Client: How does a binder grip a surface where acidic side chains lie among aromatic rings? That is the problem posed by this site on a CHRD domain-containing protein from Aurantiacibacter atlanticus.

The target: MVLAQPVMAQQSVFIGVPMFSEYVPGNGGQENAAGDFDSEFDSANSRICYYLELNGVRNPIGLAIHRGEEGENGPQVVSLTLPNSPDEETCVTVDGDLIAEMAGARDDFYIIVTTPGNSDGAIRGQLSH

The starting 80-residue minibinder: MKKKKKYRLGKIKRVESPSGQKFIATEEYNKEKGTILLRLDFKNLKTGKLMEVDFERPLDTDFDEAVKEVIEILDRILER

Predicted starting complex, target first:
């Protein structure tokens, strides 16, 4: 018997994520900071391409996707490259099965922008948002 | 590739309604339509759920007046 799952993520999924300091658990965010992550999750080509806009985020040093539901902190699953400007599209290679999992279970994953003073994120948003 | 990046961030304002509901109001410019998307993000006080509501507005919209107007409407709806 062969269990065959259709590859549901053969099509790209566009995921837009508003991020706010208020969504970082335990008041861990950077006061008044916000941003938008606008992305295309391309499982078939093992690629996430995105734009990042930041507002009031001081000293950003990292951009990452974590496993975790709203209100919870969890492990990092993807390290993303911080774009050099809000007009720059940036692409990173990510395992296609992981892309499909994230696109199919968006409530279970969140994105953060980290700074030296905000290790759990200066701003945060769930992929489902 | 360009289809997803059709908005550009504008003004952001954090506002508390008369009933104590906290909103984050975001203005986004729609390059293709030449309009503004006014986005309200909040945590519903009754349900605890994170919510988002969007309003499309003309380019000449006064951000502060529009935010005040929509918050009054949303506050009444959410209070029920």
């Amino acid at each position: 018997m062969v269990l065959a799952q259709p590859v549901m993520a053969q099509q790209s999924v566009f995921i837009g994520v508003p991020m706010f300091s208020e969504y970082v658990p335990g008041n861990g965010g950077q006061e008044n900071a916000a941003g938008d992550f606008d992305s295309e999750f391309d499982s078939a080509n093992s690629r996430i391409c995105y734009y990042l806009e930041l507002n009031g985020v001081r000293n950003p040093i990292g951009l990452a996707i974590h496993r975790g539901e709203e209100g919870e902190n969890g492990p990092q699953v993807v390290s993303l490259t911080l774009p050099n400007s809000p007009d720059e599209e940036t692409c990173v290679t990510v395992d296609g099965d992981l892309i499909a999992e994230m696109a199919g279970a968006r409530d279970d994953f969140y994105i953060i922008v980290t700074t030296p003073g905000n290790s759990d994120g200066a701003i945060r948003g769930q992929l489902s948002h | 590739m360009k289809k997803k990046k059709k908005y550009r961030l504008g003004k952001i304002k954090r506002v508390e309604s008369p009933s104590g509901q906290k909103f984050i109001a975001t203005e986004e410019y729609n390059k293709e339509k030449g309009t503004i998307l006014l986005r309200l993000d909040f945590k519903n006080l009754k349900t605890g759920k994170l919510m988002e509501v969007d309003f499309e507005r003309p380019l000449d919209t006064d951000f502060d007046e529009a935010v005040k107007e929509v918050i009054e409407i949303l506050d009444r709806i959410l209070e029920r």

Consultant: Carboxylates need polar partners, while rings offer surface for packing. Every structure and outcome here is computed, with no assay behind it. Each variant is compared with the parent sequence, the best design so far. Swaps are in the binder, and the residues they touch are the target's.

Client: Ile24 packs on the target's Phe20 and Glu22, and Glu52 grazes His129. Can you tell me whether Ile24Val with Glu52Asp improves or worsens predicted binding?

Consultant: It worsens it greatly, leaving no reliable pose. Both side chains lose a carbon, so lost reach may matter.

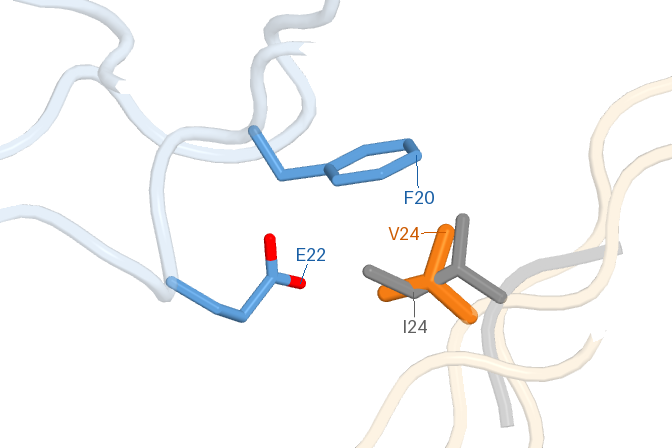
Ile24Val beside the target's Phe20 and Glu22, with the old side chain gray, the new one orange and target residues blue. In every panel, a dashed line is a polar contact in that particular model; the text follows the consensus of the predictions, so the two can differ.

Client: Lys5 packs on Tyr51 and pairs with Glu53, Arg8 pairs with Glu53 and Asp87, Arg39 touches Pro18, and Leu50 touches Tyr23 and Glu70. Would Lys5Leu, Arg8His, Arg39Glu and Leu50Val make the binder better?

Consultant: Probably not; it looks worse. Glu39 and Val50 keep their partners and the binder's Met1 gains packing, but Leu5 disengages and His8 only hydrogen-bonds to Glu53. The lost salt bridges may be responsible.

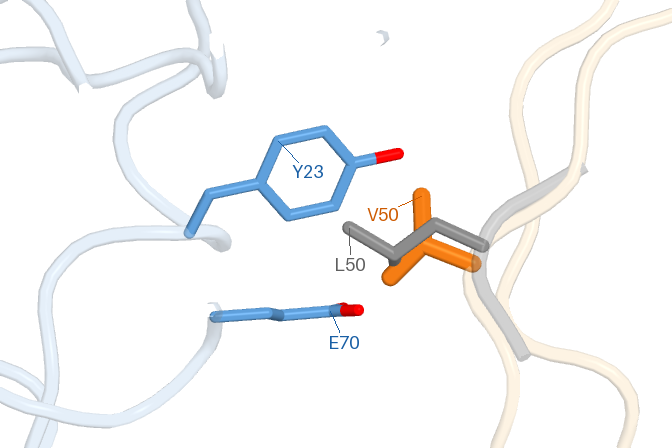
Leu50Val with the target's Tyr23 and Glu70.

Client: Leu9 packs on Glu53 and bonds to it through the backbone. Arg14 forms a salt bridge with Glu22 and hydrogen-bonds to the backbone of Asn32 and Ala33. Do Leu9Met and Arg14Gln weaken the interaction?

Consultant: Yes, the predicted interaction weakens sharply, with no dependable placement. Glutamine lacks arginine's charge and reach, a plausible cause.

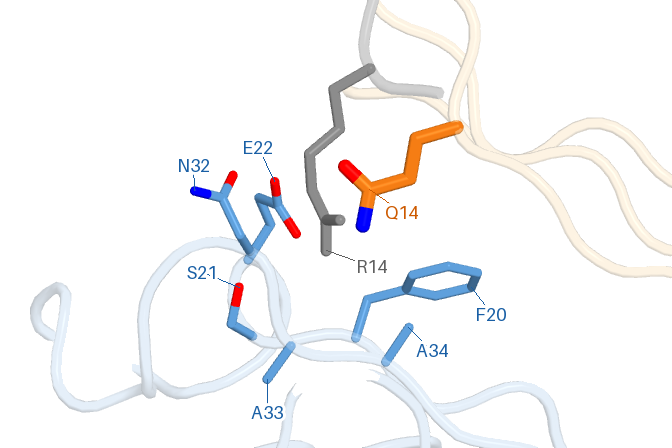
Arg14Gln near the target's Glu22, Asn32 and Ala33.

Client: Lys2 has no lasting contact. Does Lys2Met with Arg14Val, at that same arginine, improve or worsen things?

Consultant: Predicted binding is far worse, and the pose is uncertain. Valine's side chain can supply none of arginine's polar bonds.

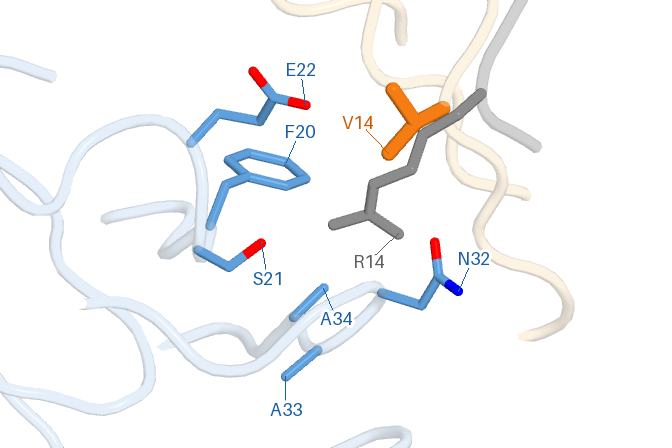
Arg14Val near the target's Glu22, Asn32 and Ala33.

Client: Lys5 pairs with Glu53, while Asp41, on the third strand, packs on Phe20 and hydrogen-bonds to His129. Would Lys5Ala and Asp41Glu help?

Consultant: Probably not; it looks much worse, with no settled complex. Alanine cannot form the salt bridge, and the longer glutamate may fit poorly.

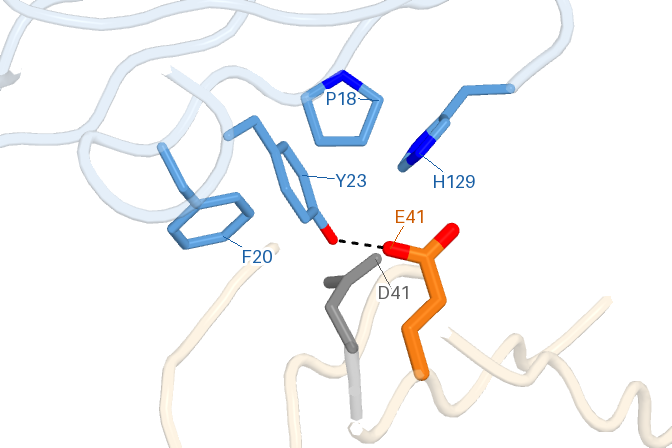
Asp41Glu with the target's Phe20 and His129.

Client: Lys5, Arg8 and Leu9 all meet Glu53, and Ile24 lies on Phe20. Do Lys5Trp, Arg8Phe, Leu9Gln and Ile24Lys weaken the interaction?

Consultant: Yes, severely in the prediction, which finds no convincing pose. Removing two positive charges near Glu53 and placing one against a ring could both hurt.

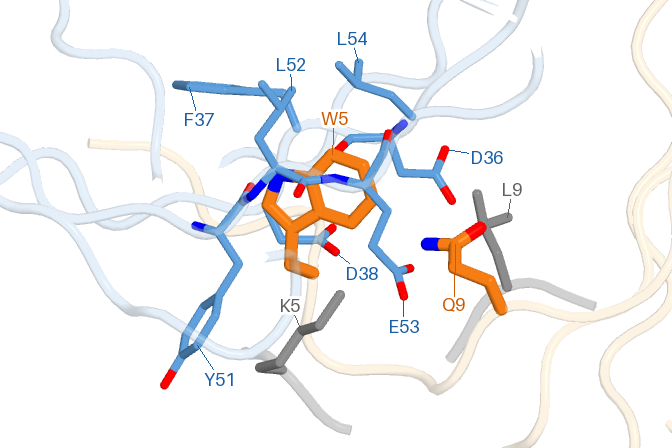
Lys5Trp and Leu9Gln near the target's Tyr51 and Glu53, with the variant laid onto the earlier design's pose.

Client: Lys5 meets Tyr51 and Glu53, and Leu50, on the fourth strand, meets Tyr23 and Glu70. Are Lys5Arg and Leu50Arg an improvement or a setback?

Consultant: A predicted setback. Arg5 keeps the salt bridge, while Arg50 leaves Glu70 and bonds to the backbone of Glu22. These contacts don't clearly explain the decline.

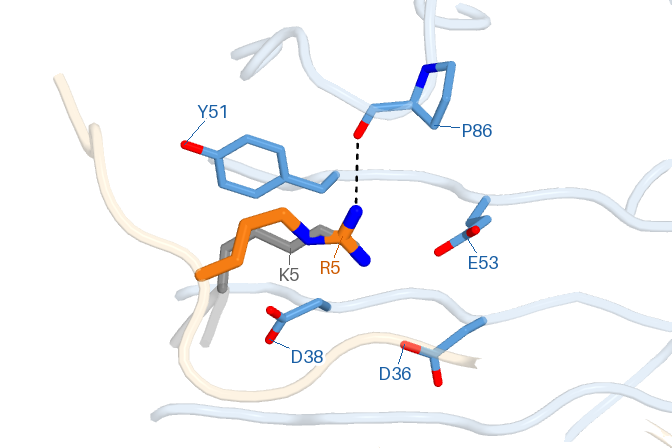
Lys5Arg with the target's Tyr51 and Glu53.

Client: Lys2 and Lys3, in the N-terminal loop, make no steady contact. Glu28 sits near the like-charged Asp36, and Glu52 grazes His129. Would Lys2Ser, Lys3Phe, Glu28Phe and Glu52Met make the binder better?

Consultant: Probably, yes; it looks better and becomes the parent sequence. Phe3 packs against Phe14, Asp38, Ser39, Glu40, Cys49, Tyr50 and Tyr51, with backbone hydrogen bonds to Tyr51 and Glu89. Ser2 bonds to Glu40 and Glu89, Phe28 rests on Asp36, and Met52 on His129. Anchoring the loop and removing a repulsion both seem useful, though their shares can't be separated.

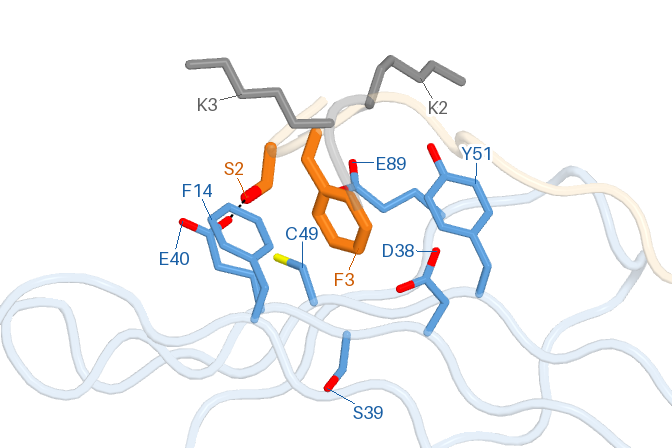
Lys3Phe and Lys2Ser near the target's Phe14, Glu40, Tyr51 and Glu89, with the old binder laid onto the new pose.

Client: Lys5 still pairs with Glu53, and Leu50 touches Tyr23 and Glu70. Do Lys5Thr and Leu50Phe weaken the interaction?

Consultant: Yes, modelled binding falls steeply and the placement becomes unreliable. Threonine gives up the charge, and a rigid ring may not suit position 50.

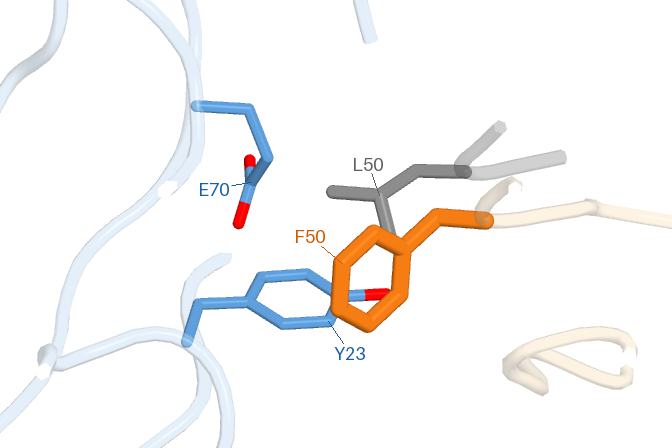
Leu50Phe with the target's Tyr23 and Glu70.

Client: Phe3 lies in its patch by Phe14 and Tyr51, and Ile12, on the first strand, packs on Asn55. Do Phe3Leu and Ile12Glu improve or worsen binding?

Consultant: They worsen predicted binding greatly, and no trustworthy pose emerges. Leucine may underfill the patch, while glutamate brings negative charge to an acidic target.

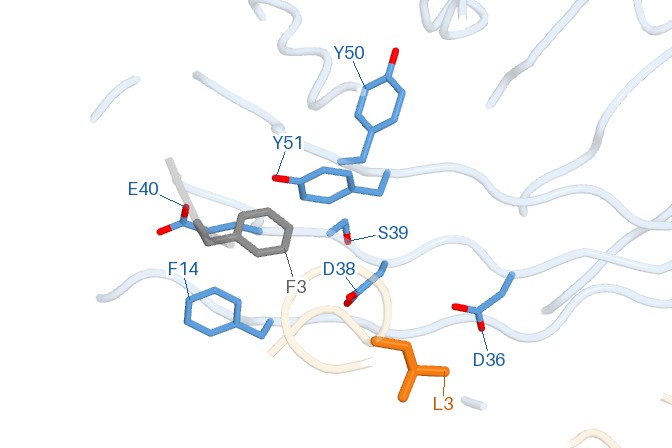
Phe3Leu near the target's Phe14, Tyr50 and Tyr51, with the variant laid onto the earlier design's pose.

Client: With Lys5 on Tyr51 and Glu53, and Asp41 on Phe20, would Lys5Arg and Asp41Tyr be better?

Consultant: Probably not; it looks worse. Yet Arg5 adds a salt bridge to Asp38, and Tyr41 packs on both Pro18 and Phe20. The extra contacts leave the result unexplained.

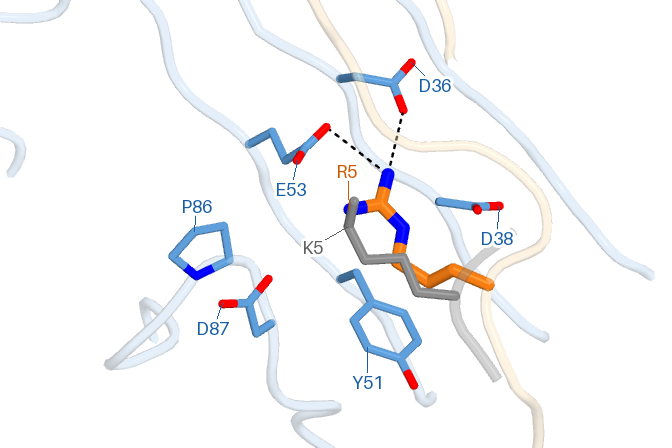
Lys5Arg with the target's Asp38, Tyr51 and Glu53.

Client: Do Lys5Met and Leu50Arg, at the residues touching Glu53 and Tyr23 respectively, weaken the interaction?

Consultant: Yes, the computed loss is large. Arg50 pairs with Glu70, but Met5 only brushes Asp38, the pose shifts, and Ser2 loses its earlier partners. Lys5 may help hold the loop in register.

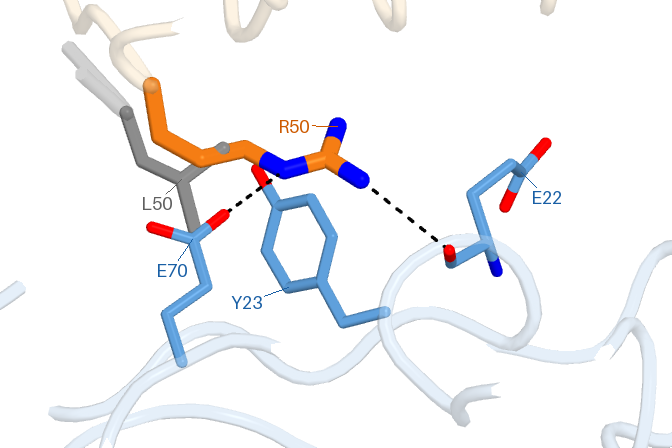
Leu50Arg with the target's Glu22, Tyr23 and Glu70.

Client: Ile12 packs on Asn55, and Arg14 holds Glu22, Asn32 and Ala33. Can you tell me how Ile12Tyr with Arg14His fares?

Consultant: Far worse in the prediction, with no credible pose. Histidine is shorter and mostly neutral, so it probably can't reproduce arginine's network, though the tyrosine may contribute.

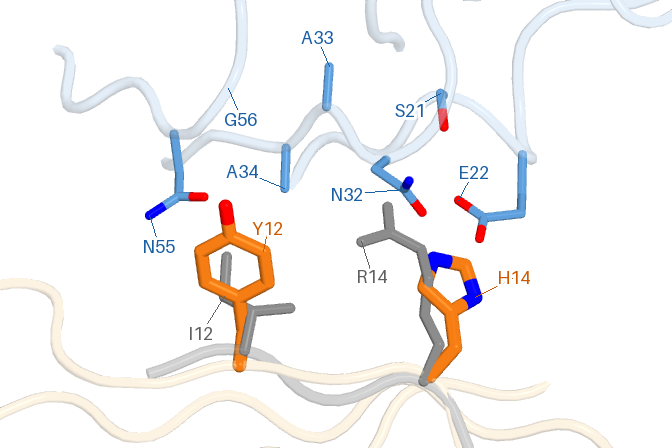
Arg14His and Ile12Tyr near the target's Glu22, Asn32 and Asn55, with the variant laid onto the earlier design's pose.

Client: Tyr7, on the first strand, skims Glu53, and Lys31, in a loop, skims Asp87. Would Tyr7Ala and Lys31Phe make the binder better?

Consultant: Probably, yes; it looks better and is the new parent sequence. Ala7 still only skims Glu53, and Phe31 has no steady partner. Elsewhere, Leu9 gains packing on Gly35, Arg39 on Pro18, and Leu50 on His129, so the benefit may be indirect.

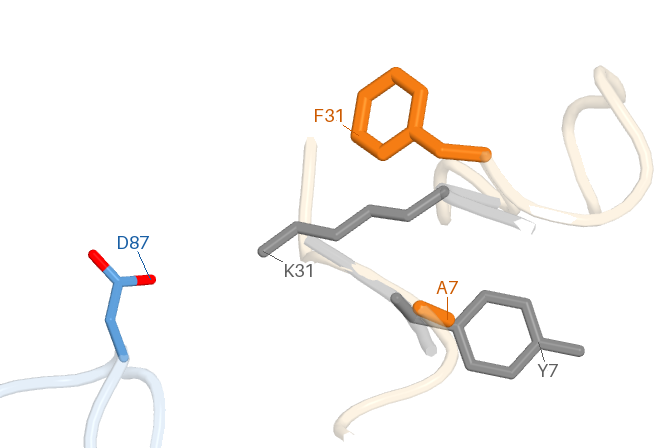
Tyr7Ala and Lys31Phe with the target's Asp87.

Client: Lys5 and Leu9 meet Glu53, Phe28 meets Asp36, and Asp41 meets Phe20. Do Lys5Tyr, Leu9Tyr, Phe28Tyr and Asp41Phe weaken the interaction?

Consultant: Yes, heavily in the model, which can't place the binder with confidence. A salt bridge partner is gone, and the added bulk may crowd the interface.

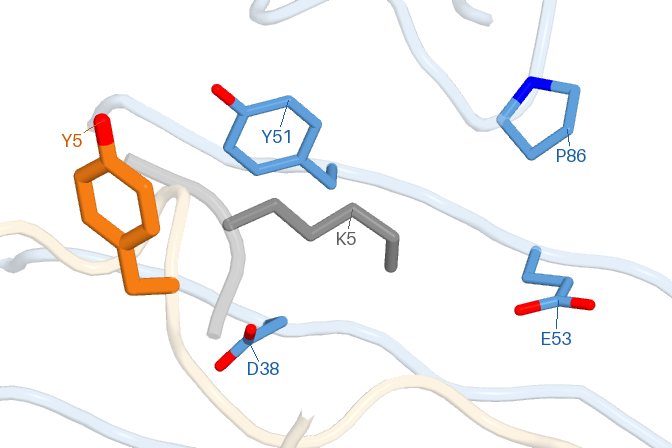
Lys5Tyr with the target's Tyr51 and Glu53.

Client: Phe3 fills the patch by Phe14, and Phe42, on the third strand, just reaches the target's Tyr23. Do Phe3Gln and Phe42Leu improve or worsen binding?

Consultant: They worsen predicted binding greatly. Gln3 keeps the backbone hydrogen bonds but loses the packing, and Leu42 has no lasting contact. That suggests the ring at position 3 matters, although the second swap could also cost something.

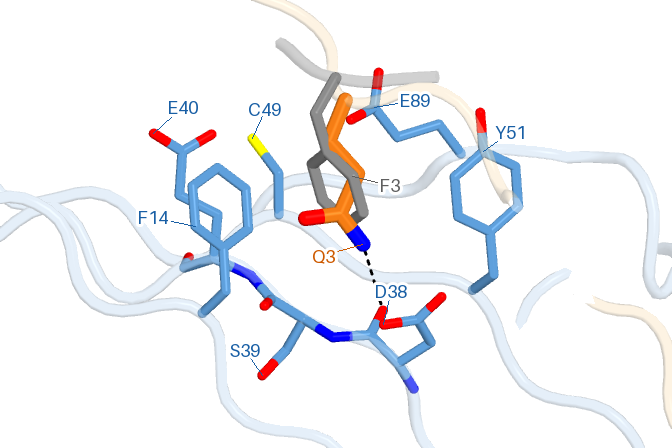
Phe3Gln with the target's Phe14, Cys49, Tyr51 and Glu89.

Client: Lys4 brushes Tyr51, Lys5 and Leu9 hold Glu53, and Arg39 touches Pro18 and bonds to the backbone of His129. Would Lys4Asn, Lys5Gln, Leu9Tyr and Arg39Ser help?

Consultant: Probably not; it looks far worse. The pose shifts, Gln5 and Ser39 disengage, and Asn4 and Tyr9 make only glancing contact. Phe3 loses its backbone bonds to Tyr51 and Glu89. Removing three positive charges may let the binder slide.

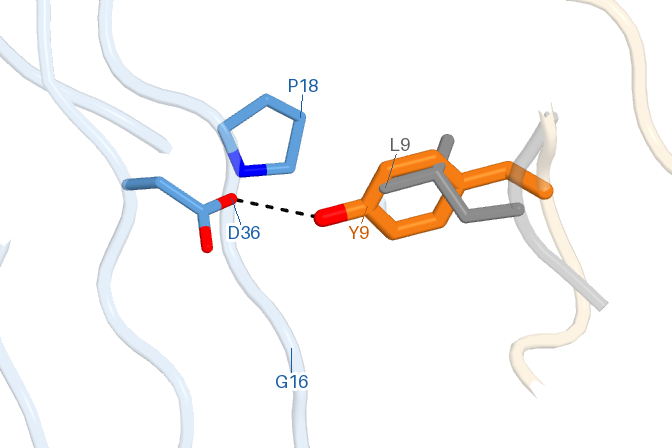
Leu9Tyr near the target's Gly16, Pro18 and Asp36, with the old binder laid onto the new pose.

Client: The binder's Phe23, on the second strand, has no steady contact, and Asp41 packs on Phe20. Do Phe23Tyr and Asp41Asn weaken the interaction?

Consultant: No, the predicted interaction tightens, and this becomes the parent sequence. The binder's Tyr23 has no steady partner either, and Asn41 stays on Phe20. Met52 gains Pro18, while the packing recently gained by Leu9, Arg39 and Leu50 disappears. A neutral residue of aspartate's size may suit Phe20 better, but neither swap is isolated.

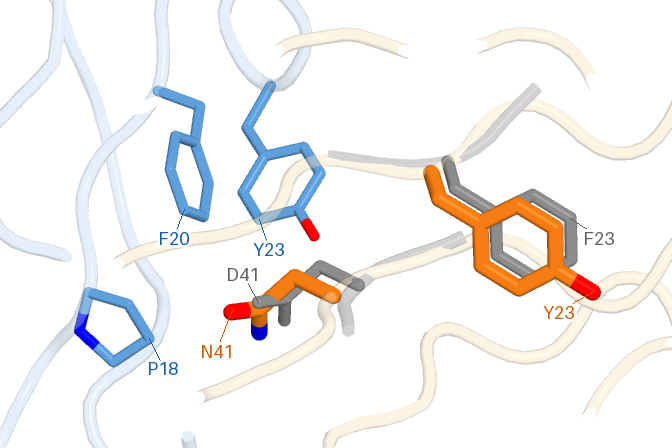
Asp41Asn and Phe23Tyr near the target's Pro18, Phe20 and Tyr23.

Client: Arg8 now barely reaches Glu53, and Phe28 packs on Asp36. Can you tell me whether Arg8Lys with Phe28Trp improves or worsens binding?

Consultant: Predicted binding worsens greatly. Lys8 and Trp28 keep much the same contacts, and the binder even gains some elsewhere, so the contacts offer no explanation.

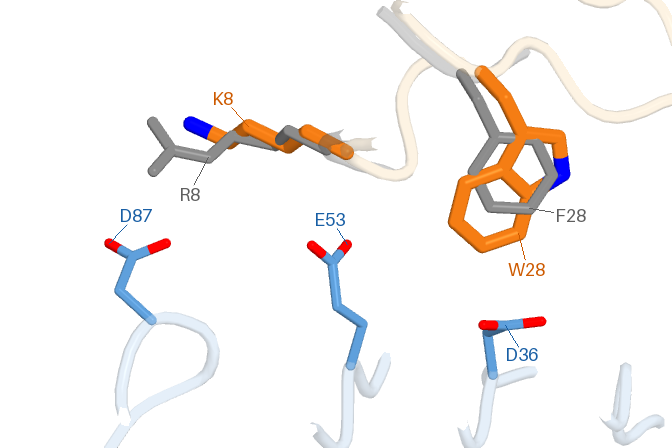
Arg8Lys and Phe28Trp with the target's Asp36, Glu53 and Asp87.

Client: Which design is best overall?

Consultant: The one carrying Lys2Ser, Lys3Phe, Tyr7Ala, Phe23Tyr, Glu28Phe, Lys31Phe, Asp41Asn and Glu52Met. It is predicted to bind far better than the start, with a confidently modelled interface.

Its sequence: MSFKKKARLGKIKRVESPSGQKYIATEFYNFEKGTILLRLNFKNLKTGKLMMVDFERPLDTDFDEAVKEVIEILDRILER

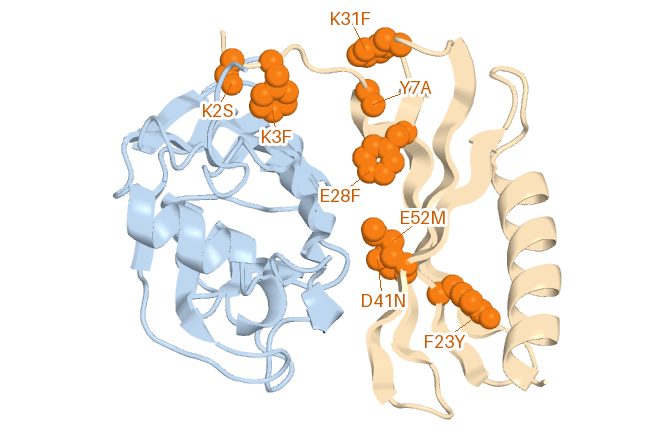
The whole final complex, with the target pale blue, the binder pale orange and side chains that differ from the start as orange spheres.

Client: What does this target want from a binder?

Consultant: The predictions favor an anchored N-terminal loop, with a small polar Ser2 by the target's Glu40 and Glu89, and an aromatic Phe3 against Phe14, Tyr50 and Tyr51. They favor positive charge in particular places: Lys5 at Glu53, and Arg14 at Glu22 and the backbone of Asn32 and Ala33.

Along the strands, they favor aliphatic packing, with Leu9 on Glu53, Ile12 on Asn55, Ile24 on Phe20, Leu50 on the target's Tyr23, and Met52 on Pro18. Neutral side chains suit the remaining spots, with Phe28 over Asp36 and a compact Asn41 beside Phe20.

Swaps always come in groups here, so each preference is an inference. Still, the predictions argue against an acid facing Asp36, larger residues at 28 or 41, losing the ring at 3, and replacing Arg14 or Lys5, even when the substitute for Lys5 keeps its charge.